Binding a CAT RNA Binding Domain-Containing Protein with a Nanobody

The starting design was a 115-residue nanobody set against a largely helical face of a CAT RNA binding domain-containing protein from Holdemanella biformis. Its CDR1 lay on target Ala94, Ile95, Leu99 and His102. CDR2 stretched from target Asn56 and Tyr60 across to Phe105, and CDR3 met target Phe91, Lys92, Ile95 and Leu99. All structures and binding changes here were computed by a predictive model, not measured. Numbering is sequential along each chain, and every mutation is in the binder.

Target: MIYRYIKTINNNAIVASDKNKHEVVIMGKAIGVKCNRILGARIDNELIERVFVSNNNQNYVEAIIEKIPYNMFKVVELVIKQAEQDLNTKFKDAIYLALVDHIYFSYKTH

Starting design: QVQLQESGGGLVQAGGSLRLSCAASGSILGFNIMTWYRQAPGKQREWVATMYPHGFLNYASSVEGRFTLSRDNAKNTVYLQMNSLKPEDTAVYYCNLEGLLGDYWGQGTQVTVSS

Predicted complex (target, then binder):
């Protein structure tokens, strides 16, 4: 897949464009620091851990990714993967992020 | 299964207001994303506004400042308050619920704004 840099969200997340010029949010360990942060520069696929297709959800995706620590995100991802296997389904990106947000919110309030 | 019913549409003069309701019946998981779309004759369906869990709200730029989402959890109902309506807002409005187990749509409610 070819992705081109648009902007940095934080150390572990960026906004990029795909081949069809749709915006996506890309997560990867240190991707916000390690990628070539020049507008339109190709993103090294080795830095990419997860791509979120944003469509009309861009503001929400960015808000969740800015709020939640990367390590917490990765731990919750393991729990969600197990749930997808148990239910024999794959959650859409917006639902996936809503679950991450909900689990993080519950953790912070206890 | 979840069933969605939109209501509150109608005919209104430009500058007027309407409140749309999207009522959900059946089993609903507590983690859902409620979205309003609209479709004018001869045009593609257009995103209007989305309510995420925990109160995050997102609006299309064409309606921001004029439309407001709210929810009544006791009634399993999401509202779209539409103020300062324009003829360009004329469309069939659809609500959509995305949940863990499915994606559900209402049948739509007509909104007509006369000049």
């Amino acid at each position: 897949m070819i992705y081109r840099y648009i902007k940095t969200i934080n150390n572990n997340a960026i906004v990029a464009s795909d081949k069809n010029k749709h915006e996506v949010v890309i997560m990867g360990k240190a991707i916000g620091v390690k990628c070539n942060r020049i507008l339109g520069a190709r993103i090294d696929n080795e830095l990419i851990e997860r791509v979120f297709v944003s469509n009309n959800n861009q503001n929400y995706v960015e808000a969740i990714i800015e709020k939640i620590p990367y390590n917490m995100f990765k731990v919750v991802e393991l729990v969600i993967k197990q749930a997808e296997q148990d239910l024999n389904t794959k959650f859409k990106d917006a639902i996936y992020l809503a679950l991450v947000d909900h689990i993080y919110f519950s953790y912070k309030t206890h | 299964q979840v069933q969605l019913q939109e209501s509150g549409g109608g005919l209104v003069q430009a500058g007027g207001s309407l409140r749309l309701s999207c009522a959900a019946s059946g089993s609903i998981l507590g983690f859902n994303i409620m979205t309003w779309y609209r479709q004018a004759p001869g045009k593609q369906r257009e995103w209007v506004a989305t309510m995420y869990p925990h109160g995050f709200l997102n609006y299309a730029s064409s309606v921001e400042g004029r439309f407001t989402l709210s929810r009544d959890n006791a009634k399993n109902t999401v509202y779209l308050q539409m103020n300062s309506l324009k003829p360009e807002d004329t469309a069939v409005y659809y609500c959509n619920l995305e949940g863990l187990l499915g994606d559900y749509w209402g049948q739509g409610t007509q909104v007509t704004v006369s000049s």

Step 1. The mutations p.Phe31Tyr and p.Tyr52Phe were combined. Phe31 had rested on target Leu99 and His102, while Tyr52 had hydrogen-bonded to target Asn57 and touched Tyr60. In this variant, the binder's predicted hold was far weaker. No reliable pose emerged, and either hydroxyl change could have been responsible.

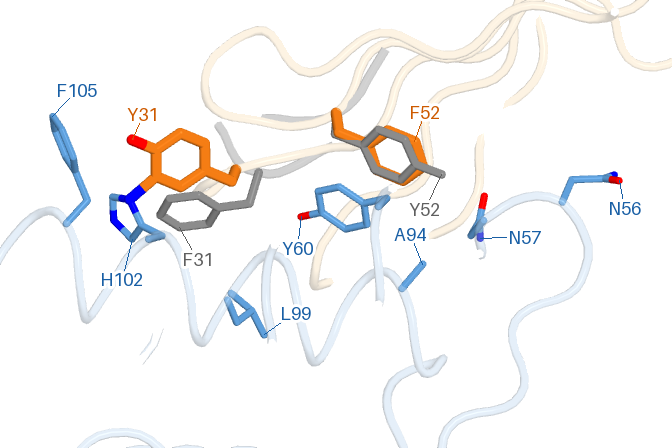
Mutations p.Phe31Tyr and p.Tyr52Phe near target Asn57, Tyr60, Leu99 and His102, with old side chains gray, new ones orange and target residues blue. Each close-up shows one of several predicted models, with close polar atoms joined by dashes; the text counts only contacts that most of the models share.

Step 2. The mutation p.Leu100Tyr replaced a leucine lying against target Phe91 and Leu99. Once it was introduced, the modelled interaction weakened sharply. The binder could not be placed with confidence, perhaps because a long, polar-tipped ring fitted this hydrophobic spot poorly.

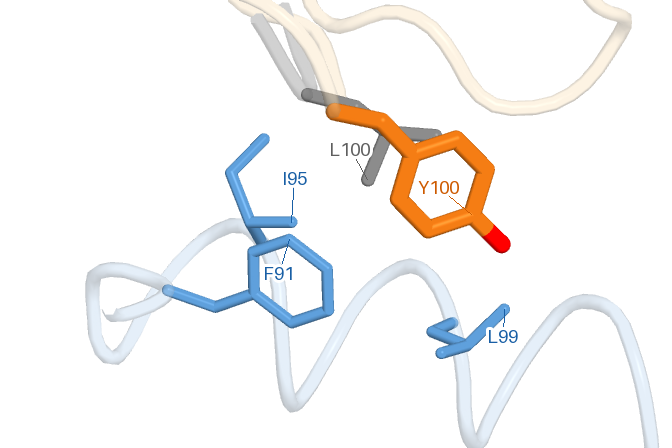
Mutation p.Leu100Tyr beside target Phe91, Ile95 and Leu99.

Step 3. The mutation p.Leu57Pro changed a CDR2 residue with no lasting target contact. In terms of predicted binding, it was a setback from the parent. The pose became uncertain; proline may have distorted the backbone between two contacting binder residues, Phe56 and Asn58.

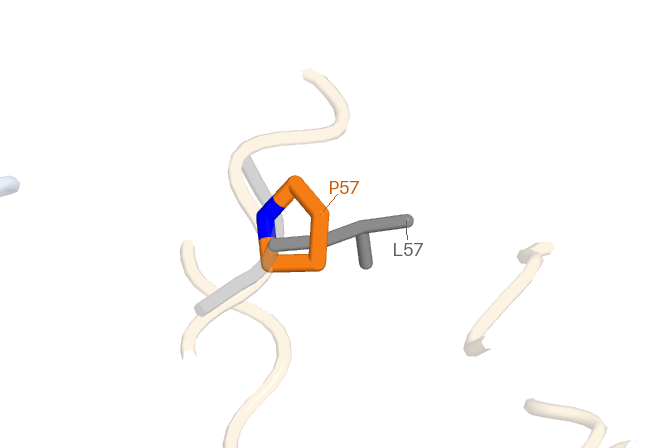
Mutation p.Leu57Pro, with no target residue near enough to draw.

Step 4. This step joined p.Ile33Met, p.Tyr52Gln and p.Gly99Phe. Ile33 had sat on target Ala94 and Ile95, Tyr52 had met target Asn57 and Tyr60, and Gly99 had grazed target Ile95. With these introduced, binding was expected to weaken greatly. No dependable pose remained to show which mutation mattered.

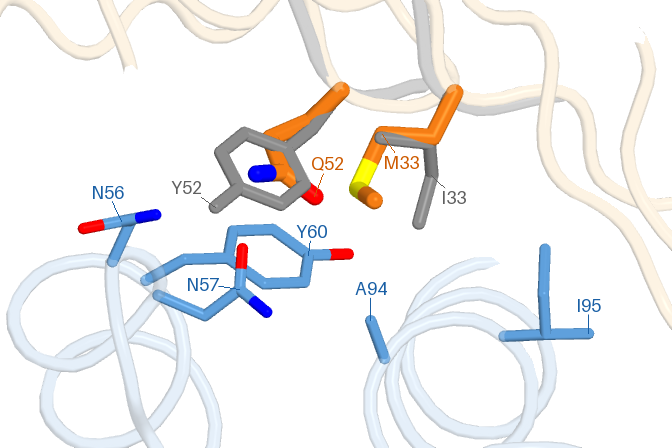
Mutations p.Tyr52Gln and p.Ile33Met, overlaid on the parent's pose, near target Asn57, Tyr60, Ala94 and Ile95.

Step 5. Next came p.Tyr52His, p.Glu98Ile and p.Gly99Ser. Tyr52 had engaged target Asn57 and Tyr60, and Glu98 and, faintly, Gly99 had touched target Ile95. The short version: likely much worse binding. The model found no convincing pose, and the smaller ring and the lost negative charge were both plausible causes.

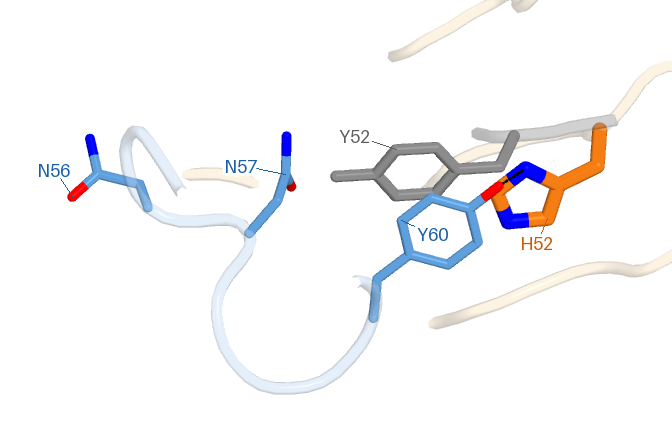
Mutation p.Tyr52His near target Asn56, Asn57 and Tyr60.

Step 6. The mutations p.Ile33Trp, p.Tyr52Asn and p.Phe56Ile altered the residues covering, respectively, target Ala94 and Ile95, Asn57 and Tyr60, and Asn59, Tyr60 and Ala63. The variant's computed grip was far weaker. Its placement was unresolved, possibly because both rings against target Tyr60 were gone or because tryptophan crowded the interface.

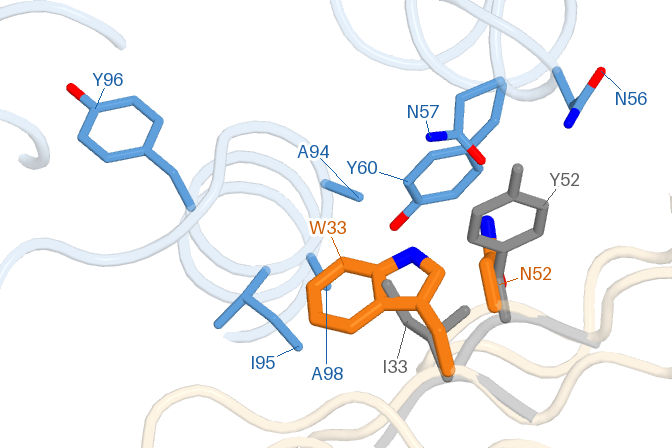
Mutations p.Ile33Trp and p.Tyr52Asn, overlaid on the parent's pose, near target Asn57, Tyr60, Ala94 and Ile95.

Step 7. This step combined p.Asn58Lys, p.Glu98Ser and p.Gly99Asn. Asn58 had hydrogen-bonded to the backbone of target Asn56, and the other two had bordered target Ile95. Once these were introduced, the predicted interaction weakened severely. There was no trustworthy pose; the shift toward positive charge may have hurt, but no mutation was isolated.

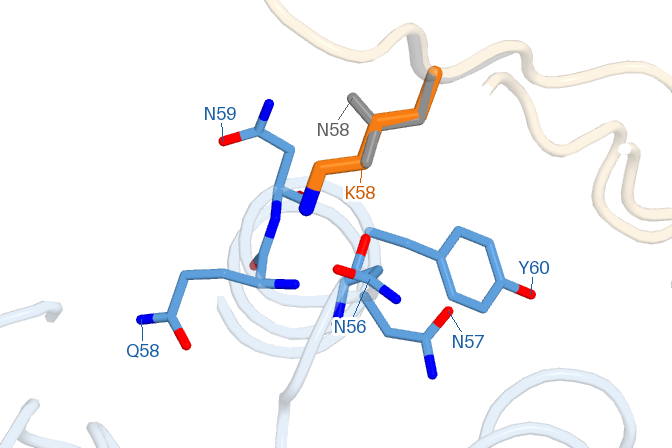
Mutation p.Asn58Lys, overlaid on the parent's pose, near target Asn56, Asn57 and Asn59.

Step 8. The mutations p.Tyr52Trp and p.Gly99Arg changed the ring at target Asn57 and Tyr60 and the glycine skirting target Ile95. For predicted binding, they were neither a gain nor a loss, so the parent stayed. Trp52 spread over target Asn57, Tyr60, Ala94 and Ala98, while Arg99 scarcely reached Ile95. The wider packing may have offset the loss of the hydrogen bond to target Asn57, binder Ile33's contact with target Ala94, and binder Asp103's salt bridge to target Lys92.

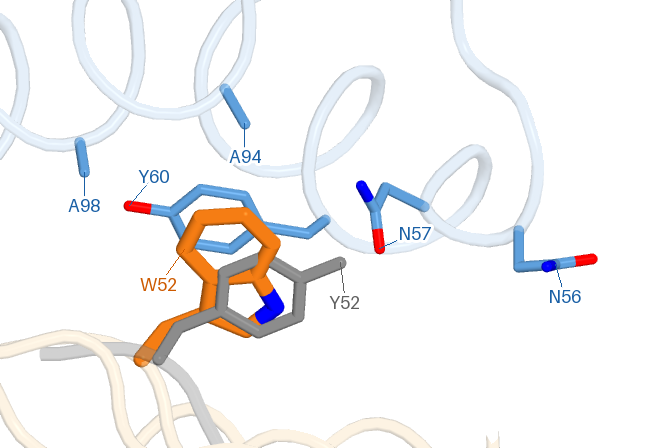
Mutation p.Tyr52Trp among target Asn57, Tyr60, Ala94 and Ala98.

Step 9. The mutation p.Gly99Val was made alone, where glycine had only brushed target Ile95. With it, binding was expected to improve, and the variant became the parent. Val99 hardly touched that residue either, and binder Asp103 lost its bridge to target Lys92. The contacts did not explain the gain, though valine may have stiffened CDR3.

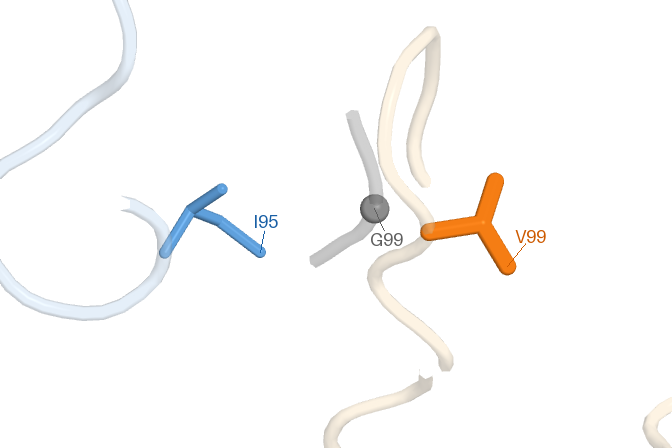
Mutation p.Gly99Val beside target Ile95.

Step 10. This step paired p.Tyr52Phe with p.His54Arg. Tyr52 had met target Asn57 and Tyr60; His54 had hydrogen-bonded to target His102 and leaned on it and Phe105. In short, better binding was likely, and both mutations were carried forward. Phe52 lay against target Asn57 and Tyr60 without a hydrogen bond, and binder Ile33 lost a contact with target Ala98. Arg54 kept touching target Phe105 and formed a salt bridge with target Asp101, which plausibly outweighed repulsion from nearby target Lys67.

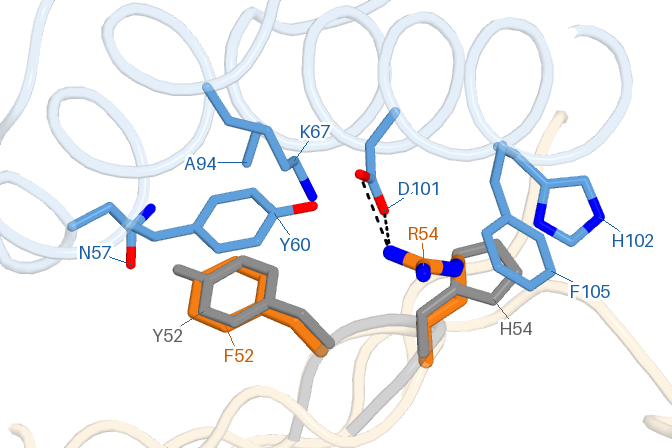
Mutations p.His54Arg and p.Tyr52Phe near target Asn57, Tyr60, Lys67, Asp101 and Phe105.

Step 11. The mutations p.Gly30Pro and p.Phe52Tyr changed a glycine with no stable target contact and the ring on target Asn57 and Tyr60. The binder's predicted hold was about the same, and neither was kept. Pro30 stayed off the target, while Tyr52 regained the hydrogen bond to target Asn57, apparently to little effect.

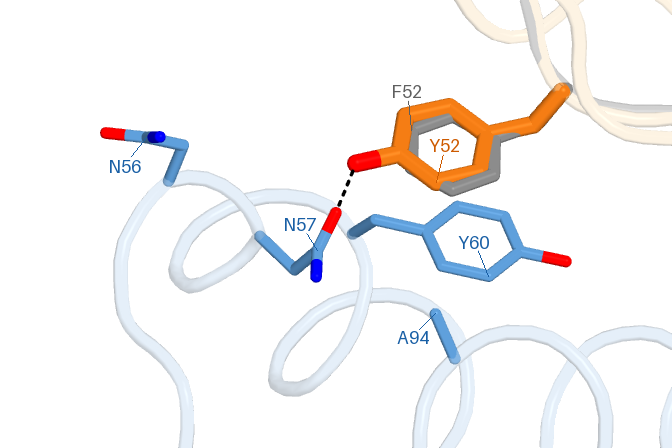
Mutation p.Phe52Tyr near target Asn56, Asn57 and Tyr60.

Step 12. Here p.Phe52Tyr accompanied p.Glu98Lys. Phe52 had rested on target Asn57 and Tyr60, and Glu98 on target Ile95. Once both were introduced, the modelled interaction weakened markedly. Tyr52 retained only target Tyr60, and Lys98 just skimmed target Ile95. Since step 11 had tolerated tyrosine, the charge reversal was the likelier cause, perhaps through repulsion from target Lys92.

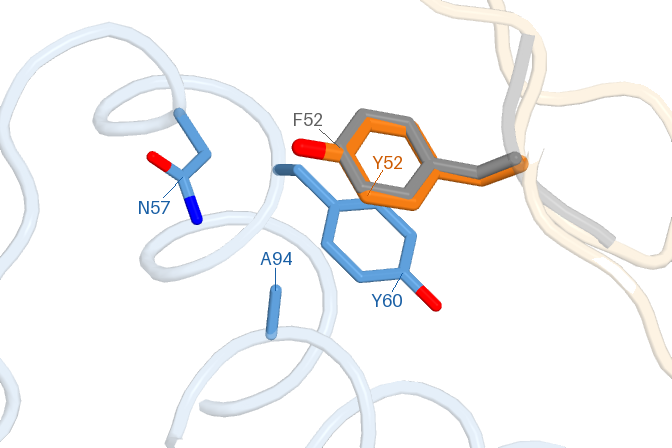
Mutation p.Phe52Tyr near target Asn57, Tyr60 and Ala94.

Step 13. This step combined p.Gly30Pro, p.Phe31Tyr and p.Phe52Tyr. Gly30 had made no steady contact, Phe31 now nestled on target Ile95, Ala98 and Leu99, and Phe52 lay on target Asn57 and Tyr60. In predicted binding, the variant fell far behind the parent. Tyr52 again bonded to target Asn57, but Tyr31 left its hydrophobic patch to hydrogen-bond with target His102, and binder Leu100 lost target Leu99. Only p.Phe31Tyr distinguished this from step 11, suggesting that the patch could not accommodate a hydroxyl.

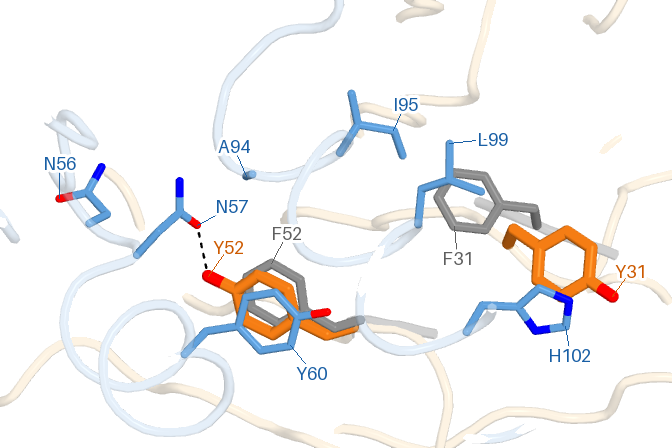
Mutations p.Phe31Tyr and p.Phe52Tyr near target Asn57, Tyr60, Ile95, Leu99 and His102.

Step 14. The mutation p.Phe52Tyr was made alone, at the ring touching target Asn57 and Tyr60. With it, binding was expected to stay about the same, and the parent was retained. Tyr52 kept both contacts and added the hydrogen bond, so the ring seemed to matter more than its hydroxyl. This pointed to Arg54 for the gain in step 10 and Lys98 for the loss in step 12.

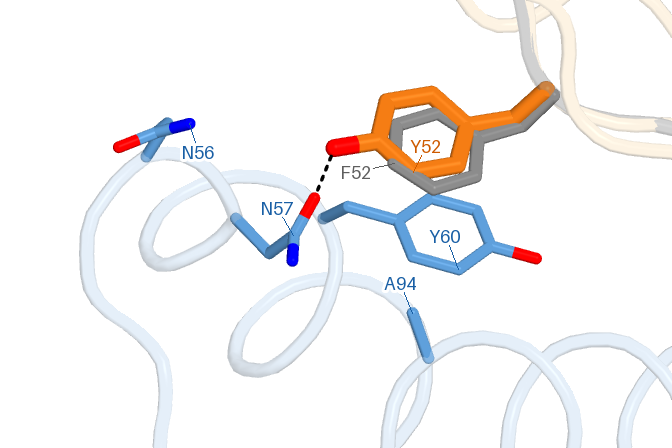
Mutation p.Phe52Tyr beside target Asn57, Tyr60 and Ala94.

Step 15. This step joined p.Leu29Ala, p.Phe52Tyr and p.Asn58Asp. Leu29 had lacked a steady contact, Phe52 had touched target Asn57 and Tyr60, and Asn58 had hydrogen-bonded to target Asn59 and the Asn56 backbone. The short version: likely better binding, so all three entered the parent. Ala29 remained off the target, Tyr52 bonded to target Asn57, and Asp58 gave up the backbone bond but packed and hydrogen-bonded against target Asn59. Binder Glu98 also gained a salt bridge to target Lys92. Tyrosine alone had been neutral, so Ala29, Asp58 or the combination probably accounted for the gain.

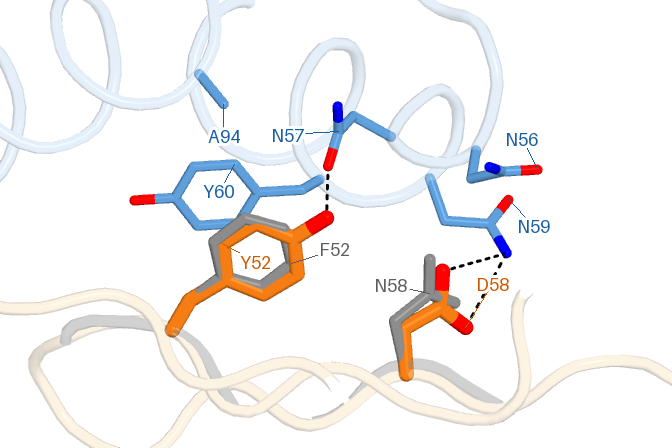
Mutations p.Phe52Tyr and p.Asn58Asp near target Asn56, Asn57, Asn59 and Tyr60.

Step 16. The mutations p.Phe31Gly and p.Asp103Met removed the ring on target Ile95, Ala98 and Leu99 and an aspartate that was again bridging to target Lys92. The variant's predicted hold was far weaker. No credible pose was found; lost hydrophobic packing, lost charge pairing or both could have been the reason.

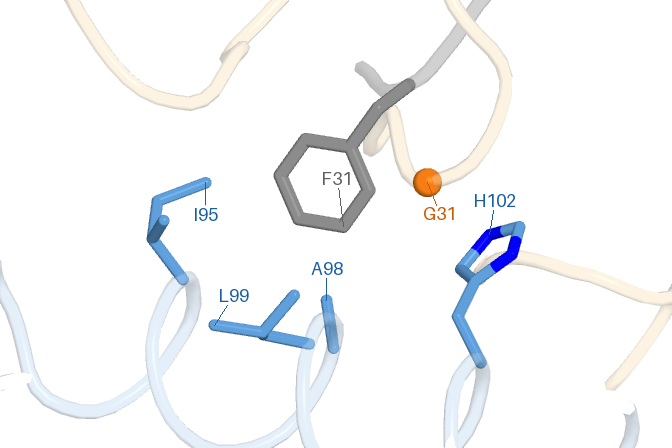
Mutation p.Phe31Gly near target Ile95, Ala98, Leu99 and His102.

The best design came from step 15 and carried p.Leu29Ala, p.His54Arg, p.Asn58Asp and p.Gly99Val, with Tyr52 restored. Its interface was confidently modelled, and its predicted binding was far better than the starting design's.

Final design: QVQLQESGGGLVQAGGSLRLSCAASGSIAGFNIMTWYRQAPGKQREWVATMYPRGFLDYASSVEGRFTLSRDNAKNTVYLQMNSLKPEDTAVYYCNLEVLLGDYWGQGTQVTVSS

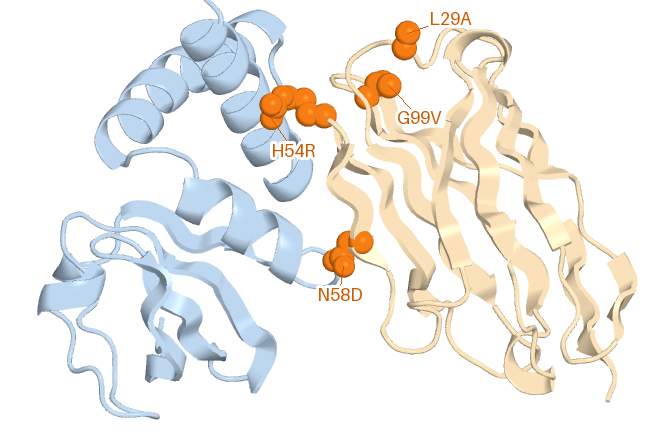
The whole final complex, with the target pale blue, the binder pale orange and side chains that differ from the start as orange spheres.

The predictions favored nonpolar cover for target Phe91, Ala94, Ile95, Ala98 and Leu99, supplied by binder Phe31, Ile33, Pro53 and Leu100. Against target Tyr60 they favored a large aromatic at binder position 52 (phenylalanine, tyrosine or apparently tryptophan), with Phe56 alongside. Around this core, they favored binder Arg54 facing target Asp101, the acidic Glu98 and Asp103 facing target Lys92, and valine over glycine at binder position 99. A short hydrogen-bonding side chain at binder position 58 appeared to suit target Asn59. The binder changes to avoid were tyrosine at 31 or 100, lysine at 98 and proline at 57. Smaller polar residues at 52 also fared badly, though only ever alongside other mutations.